Designing a minibinder against Bacillus subtilis YdeB

The target is YdeB, a putative transcription factor from Bacillus subtilis, and the sequence used may represent one domain of it. The site is an exposed strand edge flanked by loops carrying hydrophobic and polar side chains.

Target sequence: MFQIGDNIVYPMHGAGIIEAIEEKEFLEEKQQYYVIRMSISNMTVMIPTSKILSSNIRPVTDILALKHIMHIFQHGESDRLLPWKQRYKINTDKIKTGEIQEGAEVVRDLMRMKKEKALNASEKKMLDNAYEFLISELEVIKGITEKQIKSFG

Starting binder, 69 residues: SKLERIRAEMERQLRALRRKQERGEEIVPILFHYDVDDMPEDDQDEVRRLQEENYDQALEIYREQRRRQ

Computed backbone of the complex, before any changes:
């Protein structure tokens, strides 16, 4: 159960905040809904409270877990030998998990590739999206510093 | 059907959003998650697809207004 004011991550959409819990009627049924404000798009997401556990929505990562993520981002190795189509599929699957570590690995690998050669249009869009999702979550981690956020860029 | 009612509501929401855009009003797009557990599995998949499509269209409407301002 989430509380009003909780920061959350909606996979494929980035970080948001629980603004309210409201009752809504649809198809003659009244249900309680979480009202979530998304930081990237300023969109509102409404999801039945009964469906939150099956929705893949999760709490934002805490500061202790972040140190491990930073290490992986800075020192983890990329596998550059895979064909581009296979790399793209793997990165797509990582982003879909919504996990901060998986997204950070995608950003890391695409940024390293960008330093060596131009990314194609699909890879550039993927990097932009993954980076935006990552930053949106980092910005709401309690105790994070601007220096730590900048270390991903 | 429930699928058709959901589709109609999504279309109504996008039309309302576009009318706000045309009037220059502030846009706050809403993505609504529908409870589909009582629907056939193929219809559940279609609602999930429509939800993501609706999200993308609402987001584009929002971004278009931001670019004009």
């Amino acid at each position: 159960m989430f509380q009003i004011g909780d920061n959350i991550v909606y996979p494929m959409h980035g970080a948001g905040i629980i603004e309210a819990i409201e009752e809504k009627e649809f198809l003659e049924e009244k249900q309680q809904y979480y009202v979530i404000r998304m930081s990237i798009s300023n969109m509102t997401v409404m999801i039945p409270t009964s469906k939150i556990l099956s929705s893949n929505i999760r709490p934002v990562t805490d500061i202790l877990a972040l140190k491990h993520i930073m290490h992986i981002f800075q020192h983890g190795e990329s596998d550059r030998l895979l064909p581009w189509k296979q790399r793209y599929k793997i990165n797509t699957d990582k982003i879909k998990t919504g996990e901060i570590q998986e997204g950070a690995e995608v950003v890391r690998d695409l940024m390293r590739m960008k330093k060596e050669k131009a990314l194609n249009a699909s890879e550039k869009k993927m990097l932009d999206n993954a980076y935006e999702f990552l930053i949106s979550e980092l910005e709401v981690i309690k105790g994070i510093t601007e220096k730590q956020i900048k270390s991903f860029g | 059907s429930k699928l058709e009612r959901i589709r109609a509501e999504m279309e109504r929401q996008l039309r309302a959003l576009r009318r706000k855009q045309e009037r220059g009003e502030e846009i706050v797009p809403i993505l609504f998650h529908y409870d589909v557990d009582d629907m056939p599995e193929d219809d559940q998949d279609e609602v999930r697809r429509l939800q993501e499509e609706n999200y993308d269209q609402a987001l584009e409407i929002y971004r278009e207004q931001r670019r004009r301002q």

Every structure and every verdict on binding here comes from computation, not from experiment.

In the starting model, binder P29, L31 and H33 form backbone hydrogen bonds with the target strand at T44 and M46. The binder's first helix lies against target F26 and L27, its second helix meets target H13 and S41 to M43, and its loop residues D35 and D37 form salt bridges with target K51. This design is the initial running best.

1. Problem: Binder R5, in the first helix, touches target L27 and pairs with E28, while binder Y55, in the second, hydrogen bonds to target H13 and rests against H13 and M43. What does R5Y/Y55Q do? Solution: Predicted affinity holds about level, and the running best stays. Binder Y5 moves to target F26, and Q55 keeps the bond to target H13 but loses M43. Neither original side chain seems indispensable, although gains may be masking losses.

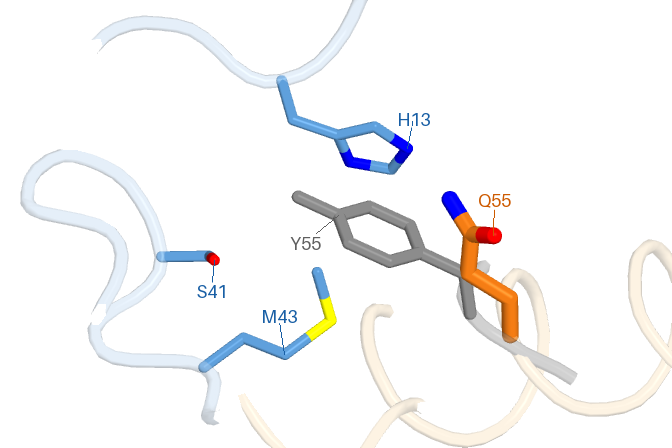
Y55Q near target H13, S41 and M43, with the old side chain gray, the new one orange and target residues blue. Dashes in these pictures mark polar contacts in a single prediction; some don't hold up in repeat predictions, and the text doesn't count them.

2. Problem: Binder K2 and E9 touch target L27 and F26 respectively, and the side chain of binder strand residue H33 meets target Y10 and I47, hydrogen bonding to Y10. How does K2V/E9R/H33I fare? Solution: It underperforms in silico and is dropped. The binder cannot be placed reliably, so no contacts explain the loss or single out a mutation.

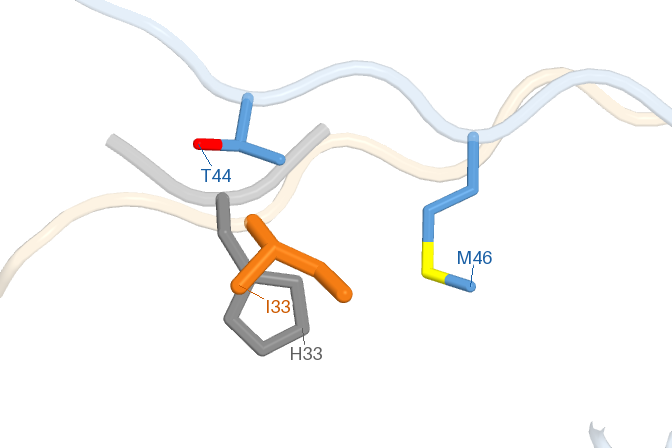
H33I with target T44 and M46, the old binder overlaid on the new pose.

3. Problem: Binder L31 pairs its backbone with target T44 and M46 and leans on V45. What follows from L31F? Solution: The score scarcely changes, and leucine stays. The binder adopts a different pose, with F31 against target K24, F26, Y33 and M46, keeping the backbone bond to M46 but not T44. A similar score can therefore conceal a different arrangement.

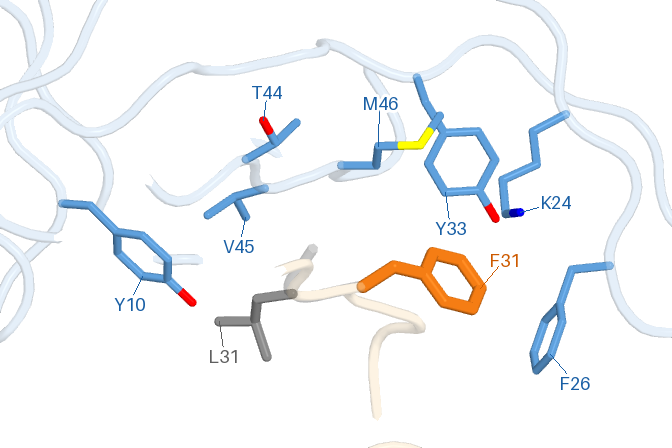
L31F with target Y10, K24, F26, Y33, T44, V45 and M46.

4. Problem: Binder R5 engages target L27 and E28, binder I6 touches target F26, and binder H33 contacts target Y10, M46 and I47. What comes of R5V/I6W/H33L? Solution: Predicted affinity falls, and the variant is set aside. No dependable model of the complex emerges, leaving open whether the helix or the strand is responsible.

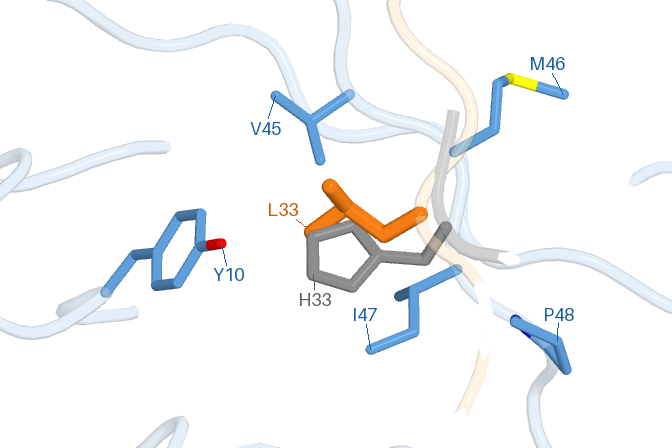
H33L with target Y10, V45, M46, I47 and P48.

5. Problem: Binder Y34, just past the strand, touches target F26. In the binder's second helix, L59 meets target S41 and D45 has no lasting partner. How does Y34F/D45E/L59A compare? Solution: It is computed to be roughly neutral and is not kept. Binder F34 shifts to target L27 and A59 to target M43, while the first helix loses some packing. Contacts appear to be traded without net benefit.

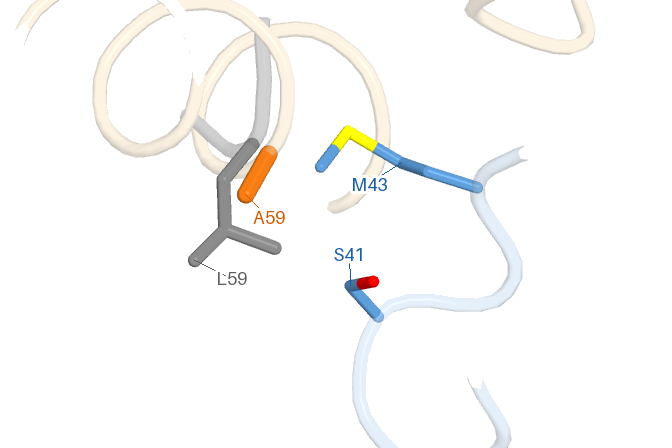
L59A with target S41 and M43.

6. Problem: Binder strand residue I30 lies across target T44 and M46. What happens with I30T? Solution: Predicted affinity rises, making this the running best. T30 touches the same target residues, so the contacts do not explain the gain. Threonine retains the beta branching that strands favor, and its hydroxyl may better suit a place beside the target's polar T44.

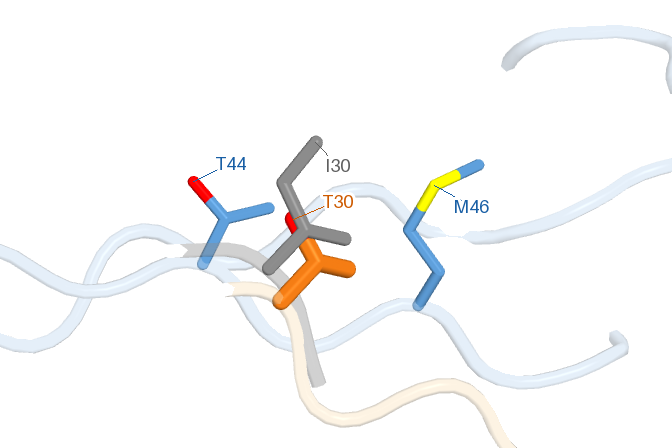
I30T with target T44 and M46.

7. Problem: Along the binder strand, L31 touches target Y10 and V45, F32 covers target Y33 and M46, and H33 hydrogen bonds to target Y10. What does L31F/F32P/H33V bring? Solution: It roughly ties in silico, leaving the running best in place. Backbone pairing survives, binder P32 meets target F26, and V33 rests on target I47. The bond to target Y10 disappears, suggesting that it is dispensable in this combination.

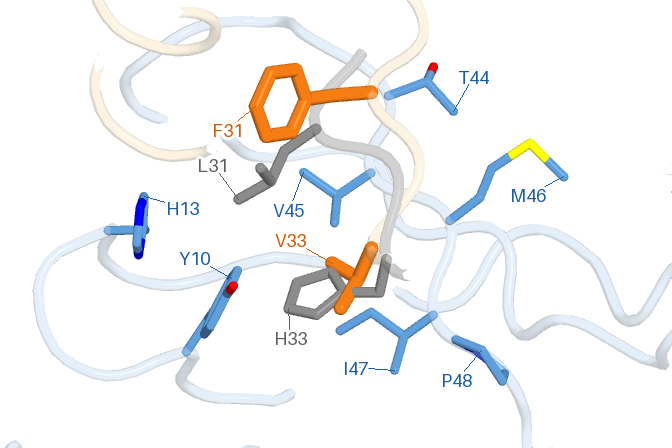
H33V and L31F with target Y10, H13, T44, V45, M46, I47 and P48.

8. Problem: Binder P29 sits against target M43, T30 against target T44 and M46, and Y34 against target F26. How does P29I/T30Y/Y34W perform? Solution: It is inferior by the score and is discarded. Binder I29 and Y30 keep the same partners, but W34 only grazes target L27, and binder I6 and E9 lose target F26. Added bulk may displace the first helix, though no mutation is tested alone.

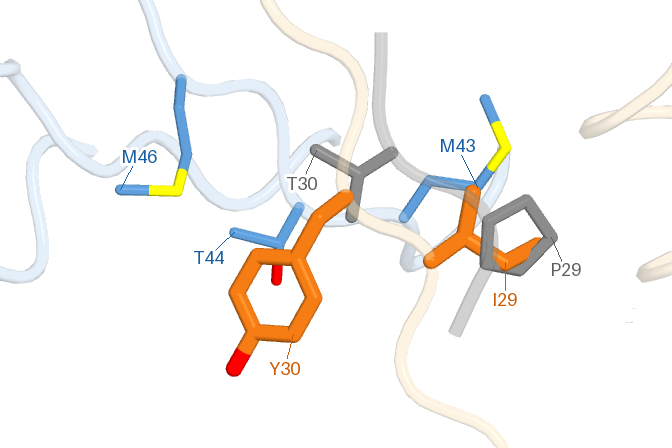
T30Y and P29I with target M43, T44 and M46.

9. Problem: Binder H33 bonds to target Y10 through its side chain and to target M46 through its backbone. What is the effect of H33P? Solution: Predicted affinity falls steeply, and the variant is rejected. The model settles on no trustworthy pose. Proline lacks the backbone NH, so it probably breaks the pairing with target M46. Its tolerance in variant 7 fits this reading, since binder position 32 makes no such bond.

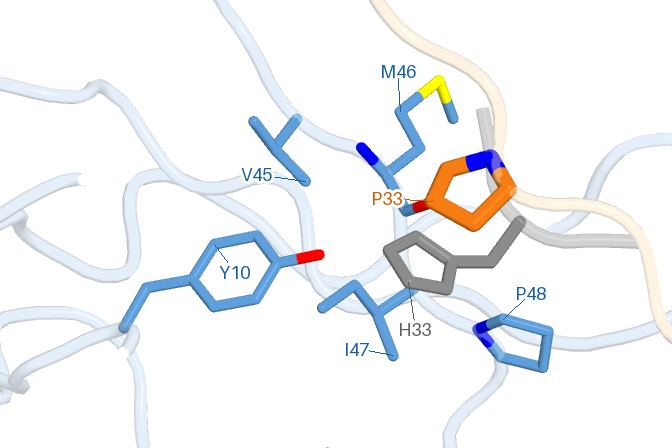
H33P with target Y10, V45, M46, I47 and P48.

10. Problem: Binder F32 touches target Y33 and M46, H33 contacts target Y10, M46 and I47, and Y34 meets target F26. Where does F32V/H33V/Y34F land? Solution: It outperforms the running best in silico, and all three mutations carry forward. Binder V32 meets target F26, F34 meets target L27, and V33 keeps target I47 and the backbone bond to M46. Binder E52 and Y55 gain hydrogen bonds to target H13 and S41 respectively. The valines may steady the strand, but credit belongs to the set, as H33V and Y34F each appeared in neutral variants.

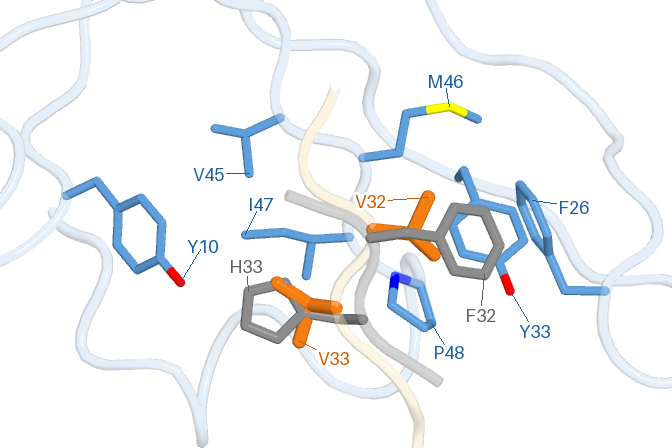
H33V and F32V with target Y10, F26, Y33, V45, M46, I47 and P48.

11. Problem: Binder K2 brushes target L27, P29 rests on target M43, and Y55 hydrogen bonds to target H13 and S41. What does K2F/P29F/Y55F yield? Solution: The combination is computed to be unfavorable and is not adopted. Binder F2 contacts target L27, and F29 adds a backbone bond to target N42. F55 still touches target H13 and M43 but has no hydroxyl for hydrogen bonding, and binder E52 also loses its bond to H13. These polar losses may outweigh the gains.

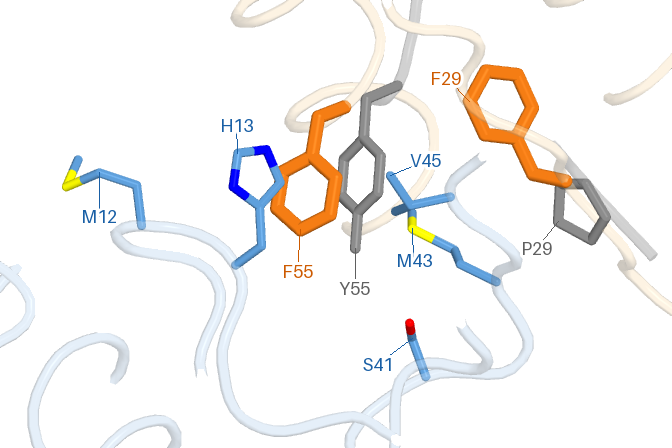
Y55F and P29F with target M12, H13, S41, M43 and V45.

12. Problem: Binder Q57, in the second helix, makes no persistent contact with the target. What does Q57E do? Solution: Predicted binding is essentially unchanged, and glutamine stays. E57 finds no partner either, so its charge probably lies too far away to matter.

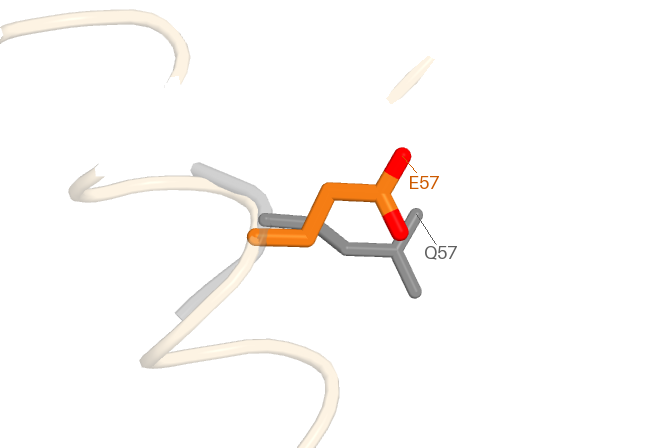
Q57E, with no target residue near enough to draw.

13. Problem: Binder L31, V33 and F34 lie against target V45, I47 and L27 respectively. How does L31Y/V33W/F34Y turn out? Solution: It is predicted to impair binding severely and is abandoned. Backbone pairing persists, and binder W33 touches target Y10, I47 and S55, hydrogen bonding to Y10. The contacts do not readily explain so large a loss. Crowding along the strand may contribute, as may binder D38 approaching the like-charged target E29.

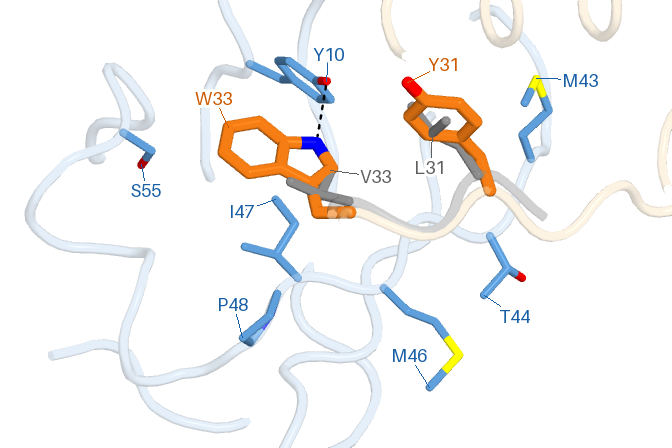
V33W and L31Y with target Y10, M43, T44, M46, I47, P48 and S55.

14. Problem: Binder V28, in the loop before the strand, only skims target N42 and T44, and A58, in the second helix, hardly reaches target M43. What results from V28R/A58M? Solution: The pair is predicted to improve binding and enters the running best. Binder R28 forms a salt bridge with target E19 and a hydrogen bond with T44, despite lying against the positive R37. Binder M58 settles on target M43, and binder R63 pairs with target E132. Longer side chains plausibly extend the interface, though their shares cannot be separated. Binder D38 nears target E29 here too, so that approach alone is unlikely to explain variant 13.

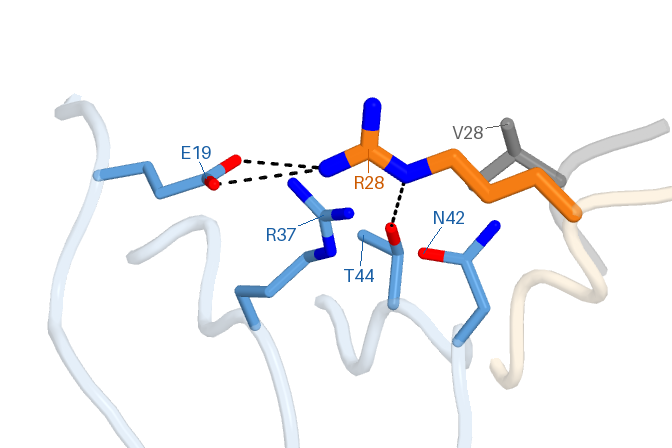
V28R with target E19, R37, N42 and T44.

15. Problem: Binder Q13, in the first helix, grazes target F26, V32 rests on that same residue, and E52 hydrogen bonds to target H13. What does Q13L/V32M/E52Y change? Solution: It is slightly superior by the score and becomes the running best. Binder M32 reaches target Y33, L13 has no stable contact, and Y52 only brushes target M12 and H13. Binder R5 regains target L27 and E28, and I6 returns to target F26. This repacking may account for the small gain.

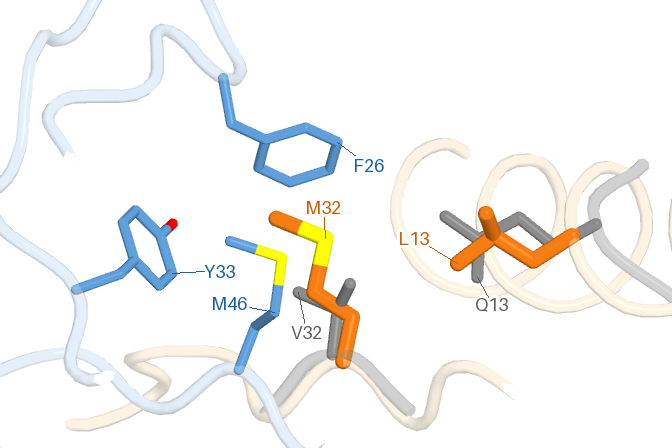
V32M and Q13L with target F26, Y33 and M46.

The overall best is variant 15, which carries Q13L/V28R/I30T/F32M/H33V/Y34F/E52Y/A58M. It far outperforms the start in silico, and its interface is modelled with confidence.

Final binder: SKLERIRAEMERLLRALRRKQERGEEIRPTLMVFDVDDMPEDDQDEVRRLQYENYDQMLEIYREQRRRQ

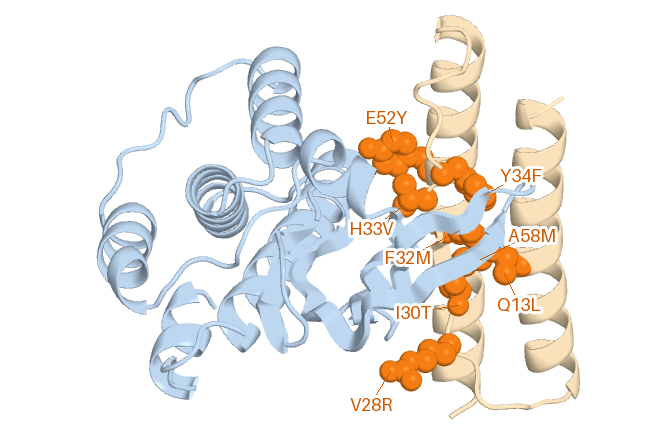
The final complex, with the target pale blue, the binder pale orange and side chains that differ from the start as orange spheres.

The predictions favor a binder whose positions 29, 31 and 33 pair through the backbone with target T44 and M46. Modest side chains suit this stretch: threonine at 30, leucine at 31 against target V45, and valine at 33 against target I47 and P48. Methionine at binder position 32 and phenylalanine at 34 cover target Y33 and F26, while the first helix holds target F26 to E28. Around this core, the best model places binder Y55 against target H13 and M43 and pairs binder R28, D37 and R63 with target E19, K51 and E132 respectively. The predictions argue most directly against proline at binder position 33. They also disfavor loading the strand with several bulky residues and, less certainly, removing the hydrogen-bonding group at binder position 55.